Side-chain recognition between a minibinder and a DUF928 protein

The target is a DUF928 domain-containing protein from Desulfobacteraceae, possibly a single domain of it.

Target sequence: MAPLASLQTGYTTNPQPTLWWYISSGYQSKVELTINEYGVIEPVLETHIIGPPEEGISRINLKDHGVTLKPNAEYEWFIVIVPLPSERSADFLGSATIMYIPPDEAFQQKIENATKEELVFAYAHEGYWYDTIHHLCELISNNPDNKTYRKQRVALIDQVRLGKVKNYDKKAIEGEKAIESKKPIESVH

Starting minibinder: MSKKLTRDERIEEAVEEAKELVKYYKEKNDKEQLYEEIIKLAEKKGVPAILLFLILMAMPDFFNN

Computed backbone of the complex, before any changes:
């Protein structure tokens, strides 16, 4: 289980971003979701979601959870699988950091006029990791047989060495049936 | 200086140099080393590595089936 996130703090232009994560097998039980602001004791979000029925990539839309990130503040988000509630040392934890960086006016106009494919490149051009992976994941979800989009996601994940997610997309590239459905499995709140 | 390249020009140079890396490492079937060299190239050119990989993976026949 791993967040689809850079090892360093990633940036987003969206104050209510969609976060993406990978699990190597189904887990149709409660998954803990926590979001903390750096330097703030009280969690921004402390809830649970239902995990997906099978291996795959899932998303968490912060808007659906009523979360709005402050500009230029650092947040950490946690996905925790608790197989044994009486034995928390057996937990599977993934975490990553995110910062909302409002786009300048010129960039805002560029992304407002971009196609869905152009968005991926525009965000990557400016170094917005979370927006890049988000729009690429959306392209794959809507075009599961597109091998170019999957190669692109493999390359981004390879850069940060998320090996198990990489193998999942490699199966789709090698001419097997599309593994991912037309839309990714929504993580329920 | 005459070498004050724009970011777009640096990206174009990085893509052209990466094509040579692909030719070399595709023959050797060493994708891990290729990726490491592309990351170093992006750093050298001052361009985002994620952008360079997106461009390269969209090219026909780039290290692919």
């Amino acid at each position: 289980m791993a967040p689809l996130a850079s090892l360093q703090t990633g940036y987003t232009t969206n104050p209510q971003p969609t976060l993406w994560w990978y699990i190597s097998s189904g887990y149709q039980s409660k998954v803990e979701l926590t979001i903390n602001e750096y330097g703030v004791i009280e969690p921004v979000l402390e809830t649970h979601i239902i995990g997906p029925p099978e291996e795959g990539i899932s998303r968490i839309n912060l808007k659906d959870h009523g979360v709005t990130l402050k500009p230029n503040a650092e947040y950490e988000w946690f996905i925790v699988i608790v197989p044994l509630p009486s034995e928390r040392s057996a937990d599977f934890l993934g975490s990553a950091t995110i910062m909302y960086i409002p786009p300048d006016e010129a960039f805002q106009q560029k992304i407002e006029n971009a196609t869905k494919e152009e968005l991926v490149f525009a965000y990557a051009h400016e170094g917005y990791w979370y927006d890049t992976i988000h729009h690429l994941c959306e392209l794959i979800s809507n075009n599961p047989d597109n091998k170019t989009y999957r190669k692109q996601r493999v390359a981004l994940i390879d850069q940060v060495r998320l090996g198990k997610v990489k193998n999942y997309d490699k199966k789709a590239i090698e001419g097997e049936k599309a593994i991912e459905s037309k839309k990714p499995i929504e993580s329920v709140h | 200086m005459s070498k004050k390249l724009t970011r777009d020009e640096r990206i174009e140079e990085a893509v052209e140099e990466a094509k040579e890396l692909v030719k070399y490492y595709k023959e050797k079937n060493d994708k891990e080393q290729l990726y490491e060299e592309i990351i170093k190239l992006a750093e050298k050119k001052g361009v985002p590595a994620i952008l360079l990989f997106l461009i390269l993976m969209a090219m026909p026949d780039f290290f692919n089936n």

All structures and effects on binding described here come from computational prediction, and none from measurement.

The first variant, M57T, leaves predicted binding about the same. Methionine 57, in the binder's third helix, lies against the target's K151, Q152 and A155, while threonine reaches only Q152. Elsewhere, binder F53 loses A155 and binder P48 meets the target's G127. Methionine's extra reach seems dispensable, but the swap is not kept.

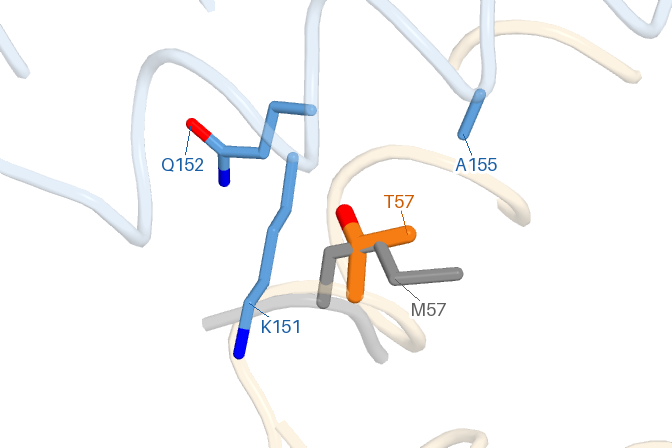
M57T beside target K151, Q152 and A155, with the old side chain gray, the new one orange and target residues blue. Only one of the repeated predictions is pictured each time, with dashes for its possible hydrogen bonds; only those that persist from model to model count as bonds in the text.

R7K gives a better predicted binder. Arginine 7, in the first helix, rests on the target's H125, hydrogen-bonds to its backbone and side chain, and forms a salt bridge with E126. Lysine stays against H125 and keeps the backbone bond, but shows neither of the other polar links in this model. These contacts do not explain the gain. The variant becomes the working design.

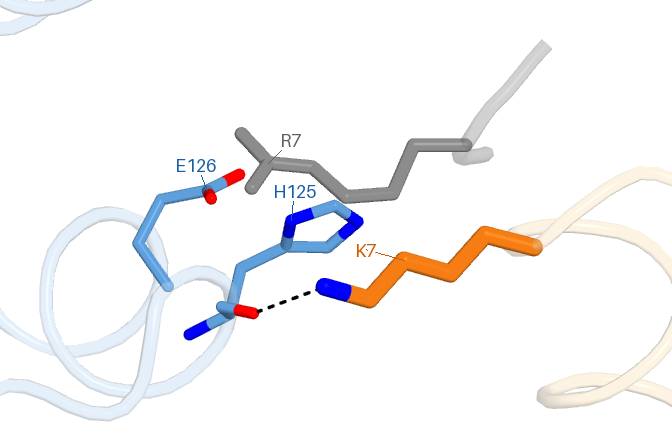
R7K with target H125 and E126.

The L54I variant is expected to be a weaker binder. Leucine 54, in the third helix, nestles among the target's V120, F121, Q152 and L156, and its backbone hydrogen-bonds to Q152. With isoleucine, no reliable bound arrangement emerges. The two side chains are equally large and both hydrophobic, but isoleucine branches closer to the backbone, which suggests that this site reads shape. Leucine stays.

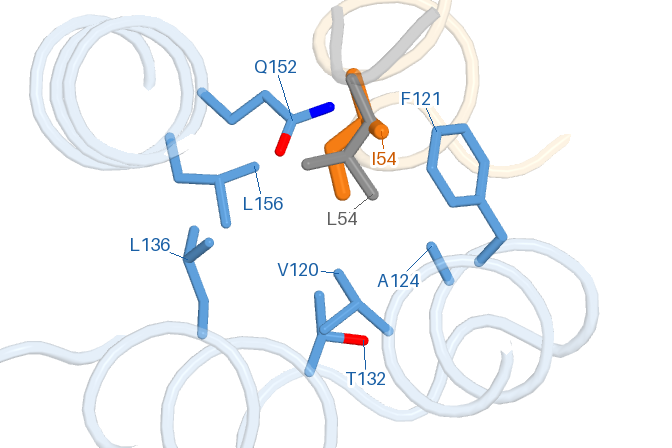
L54I among target V120, F121, A124, T132, L136, Q152 and L156.

L51P is strongly disfavored by the calculation. Leucine 51, one turn earlier in that helix, covers the target's A124 and H125, whereas the proline variant cannot be placed with confidence. Proline removes much of the nonpolar side chain and also the backbone NH, so lost packing and a distorted helix are both plausible causes. The swap is dropped.

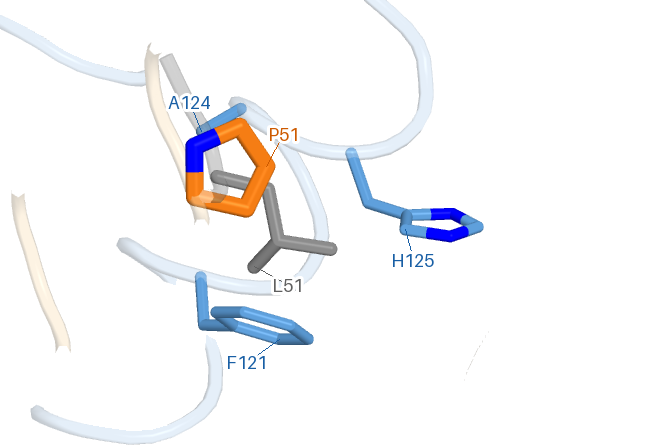
L51P near target F121, A124 and H125.

P48R yields a poorer predicted binder. Proline 48, in the loop before the third helix, touches the target's H125. Arginine instead meets the target's Y11, and the binder shifts position. Binder K31 gains a salt bridge to target D158, but binder K7 and D8 lose their hold on H125. The compact, rigid proline probably helps seat this end of the binder, and it is retained.

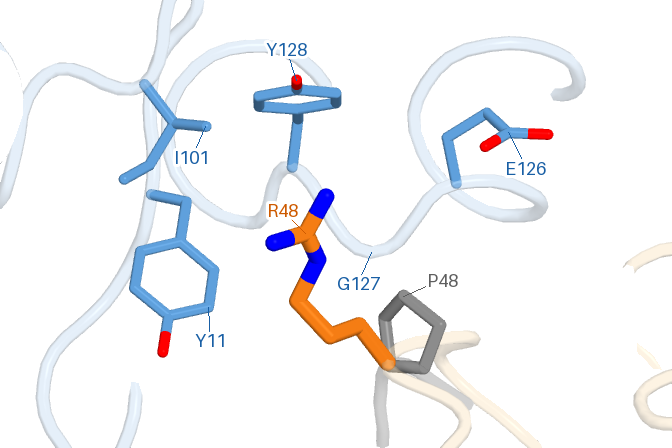
P48R with target Y11, I101, E126, G127 and Y128, the old binder overlaid on the new pose.

With L54D, the design is expected to be a much weaker binder. The leucine's contacts with target V120, F121, Q152 and L156 give way to a complex too uncertain to interpret. Aspartate is shorter and charged, and burying a carboxylate among largely nonpolar neighbors would cost it its surrounding water with little in return. The working design is unchanged.

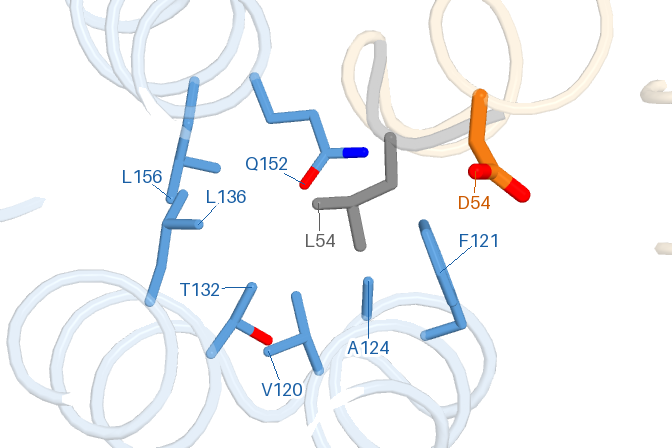
L54D among target V120, F121, A124, T132, L136, Q152 and L156.

I50M produces a far better predicted binder. Isoleucine 50, near the start of the third helix, contacts the target's A124, W129, T132 and L156. Methionine gives up L156, keeps the others and extends to the target's loop residues G127 and Y128, while binder P48 loses touch with H125. A longer, unbranched and flexible side chain presumably follows this partly aromatic surface more closely. M50 joins K7 in the working design.

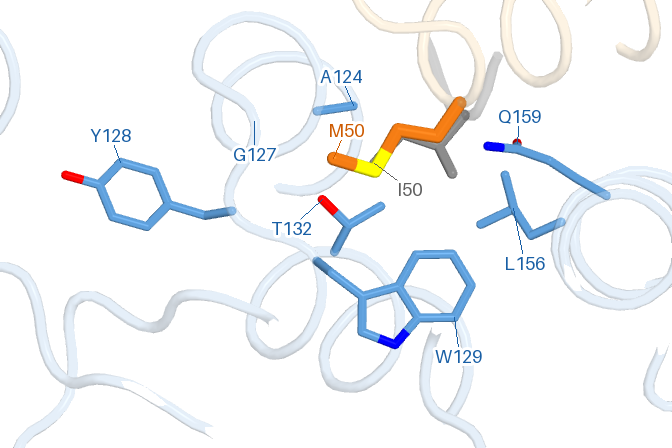
I50M with target A124, G127, Y128, W129, T132, L156 and Q159.

The calculation disfavors I39D. Isoleucine 39, in the second helix, leans on the target's Q159, which aspartate only grazes. Glutamine has a polar tip, but its methylene groups offer a surface for nonpolar packing, and the short, charged replacement probably makes poor use of it. Isoleucine is kept.

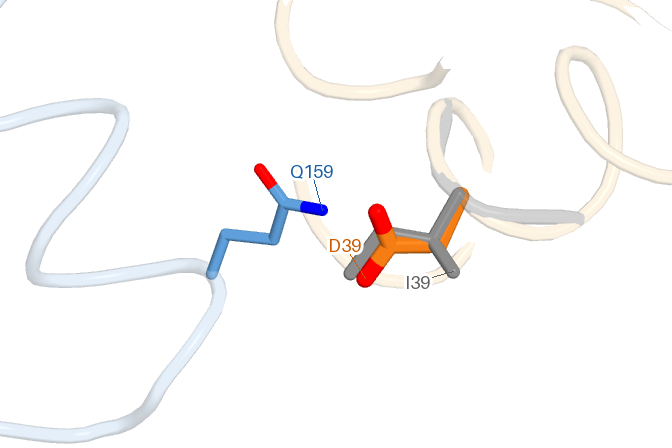
I39D beside target Q159.

N65S makes no appreciable difference to predicted binding. Neither asparagine nor serine at the binder's C-terminus holds a consistent contact with the target in these models. Exchanging small polar residues at a loose chain end would be expected to matter little, and the swap is not adopted.

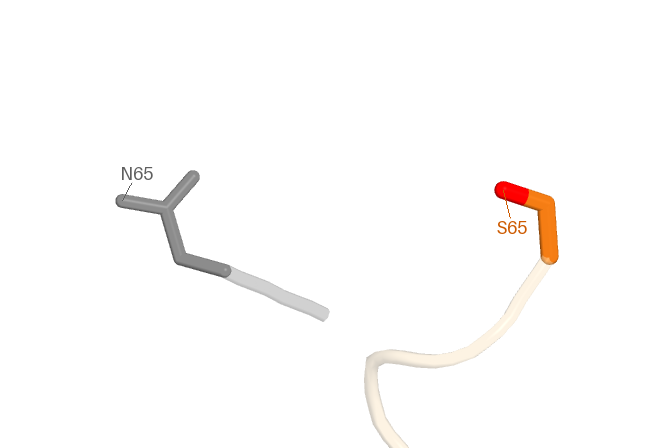
N65S, with the old binder overlaid on the new pose and no target residue near enough to draw.

N64W is neither favored nor disfavored by the calculation. Asparagine 64, in the same tail, just brushes the target's K151, and tryptophan finds no lasting partner. A large aromatic ring apparently adds nothing without a surface to settle on. Asparagine remains.

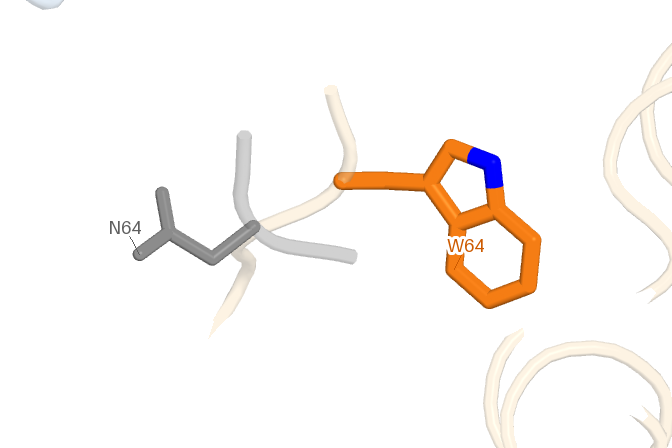
N64W, with the old binder overlaid on the new pose and no target residue within drawing range.

The K7H variant is a poorer predicted binder. In the current working design, lysine 7 lies along the target's H125, bonds to its backbone and does form a salt bridge with E126. Histidine still touches H125 and hydrogen-bonds to its side chain, but the backbone bond and salt bridge disappear, as does binder D8's bond to H125. Shorter and mostly uncharged, histidine likely lacks the reach and charge that lysine and arginine share. Lysine stays.

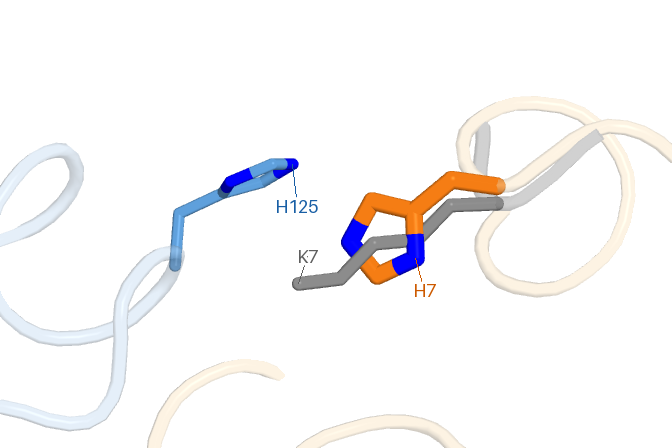
K7H beside target H125, the old binder overlaid on the new pose.

M57A is expected to make a stronger binder. Alanine lets go of the target's K151 and A155 and touches only Q152, while in the second helix binder K31 gains contact with target D158 and binder Y35 with Q159. Removing bulk may let that helix settle closer. Threonine made the same local trade without benefit, although in an earlier design, so any advantage may require a very small residue or depend on the intervening swaps. A57 is carried forward with K7 and M50.

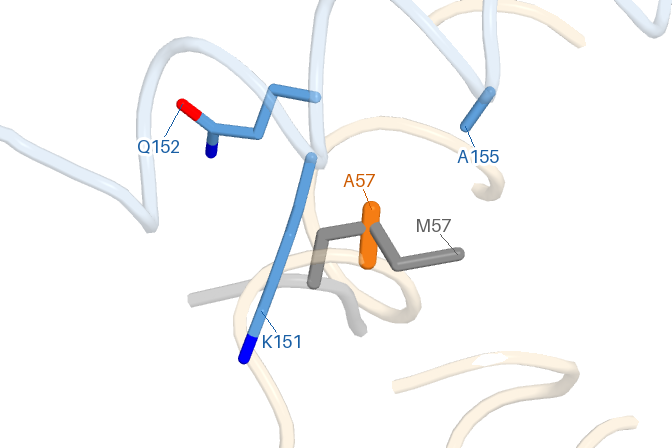
M57A with target K151, Q152 and A155.

F53L is disfavored by the calculation. Phenylalanine 53, in the third helix, now rests against the target's Q159. Leucine keeps that contact and adds A155 and L156, but binder K31 no longer lies against D158. Touching more residues need not mean a better fit, and the aromatic ring may help support the neighboring helix. Phenylalanine is retained.

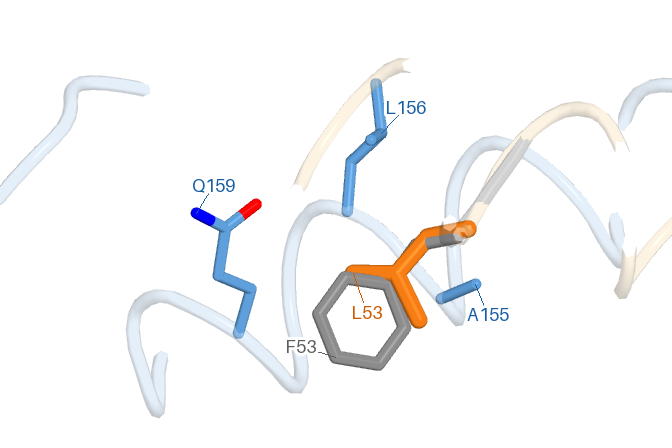
F53L with target A155, L156 and Q159.

L54G gives a far poorer predicted binder. Glycine has no side chain to fill the space among target V120, F121, Q152 and L156, and the model finds no dependable way to dock it. Glycine also tends to loosen helices. Together with the isoleucine and aspartate results, this suggests that the site needs leucine's combination of bulk, shape and nonpolar character. The swap is discarded.

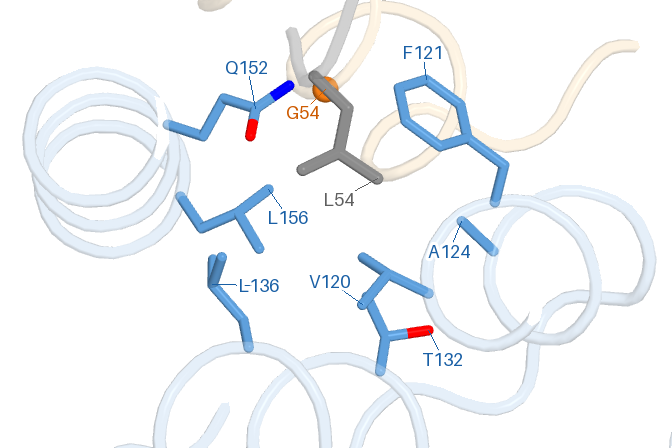
L54G among target V120, F121, A124, T132, L136, Q152 and L156, the variant overlaid on the earlier design's pose.

Predicted binding is essentially unchanged by E36V. Glutamate 36, in the second helix, forms a salt bridge with the target's R161, whereas valine makes no persistent contact. The ion pair seems to contribute little, perhaps because water competes for both charges or because binder E32 can also pair with R161. The working design keeps glutamate.

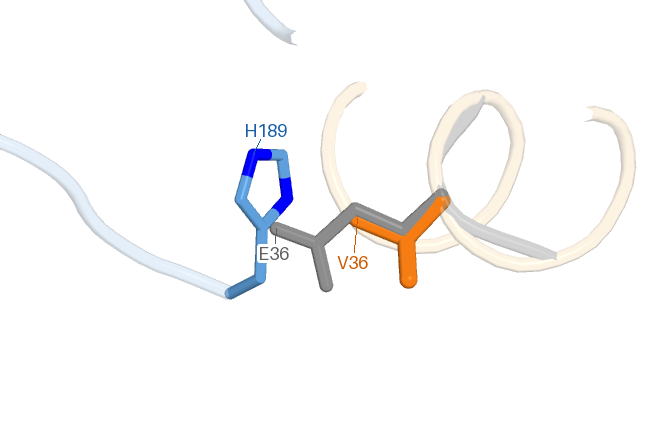
E36V with target H189, the old binder overlaid on the new pose.

The Y35H variant is expected to be a much weaker binder. Tyrosine 35, in the second helix, spans the target's D158 and Q159. Histidine stays against D158 and adds a hydrogen bond to it, but loses Q159. Binder K31 also slips from its packing against D158 and comes near the target's K170, a like charge. The new bond apparently cannot make up for the broader ring's coverage and the displaced lysine, so tyrosine stays.

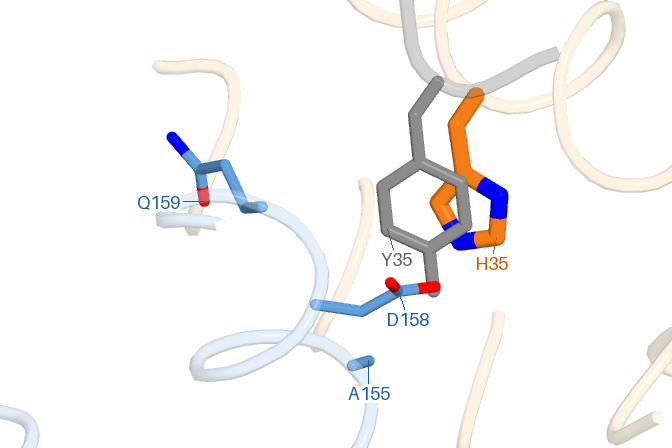
Y35H with target A155, D158 and Q159.

N65F makes a poorer predicted binder. In the present working design, asparagine 65 touches the target's K151, while phenylalanine has no stable contact. Binder F63 gains target A155, but binder K7 loses its salt bridge to E126 and K31 its packing against D158. Since serine was tolerated earlier, the bulky hydrophobic ring may rearrange the tail, though the link to the distant losses is unclear. The swap is not kept.

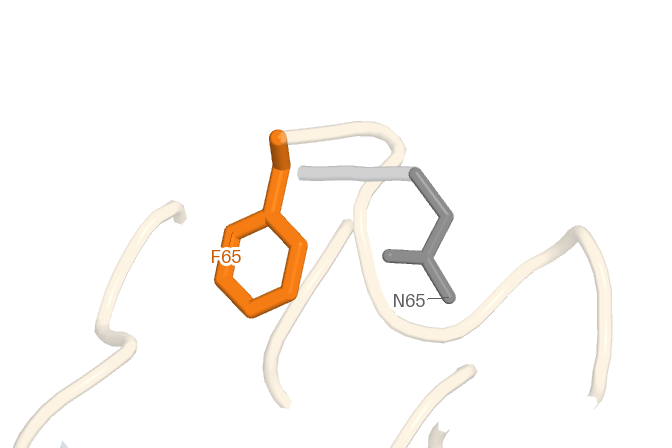
N65F, with the old binder overlaid on the new pose and no target residue close enough to show.

The best design overall carries R7K, I50M and M57A. It is a far better predicted binder than the starting sequence, and its interface is modelled with confidence.

Final minibinder: MSKKLTKDERIEEAVEEAKELVKYYKEKNDKEQLYEEIIKLAEKKGVPAMLLFLILAAMPDFFNN

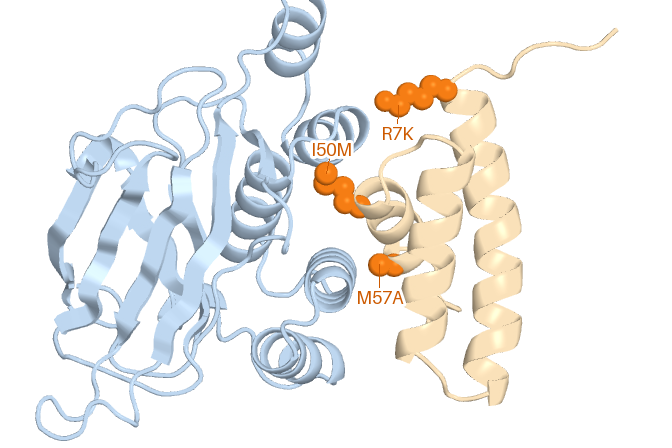
The final complex, with the target pale blue, the binder pale orange and side chains that differ from the start as orange spheres.

For this target, the predictions favor a closely fitted hydrophobic face on the binder's third helix. That means leucine at 54 among target V120, F121, Q152 and L156, flexible methionine at 50 reaching the G127–W129 stretch, and leucine at 51 over A124 and H125. The binder's I55, never varied, adds contact with F121, and a small alanine suits position 57. Alongside this core, the calculation prefers aromatic binder residues Y35 and F53 and nonpolar I39 around the target's D158 and Q159. At the other edge, it favors lysine at 7 facing target H125 and E126, and proline at 48.

The predictions argue against charge, early branching or a missing side chain at binder position 54, proline at 51, aspartate at 39, histidine at 7 or 35, leucine at 53 and arginine at 48. The salt bridge from position 36 appears optional, and large aromatics at 64 or 65 bring no predicted benefit and can be harmful. Throughout, the fit of a side chain appears to matter more than how many target residues it touches.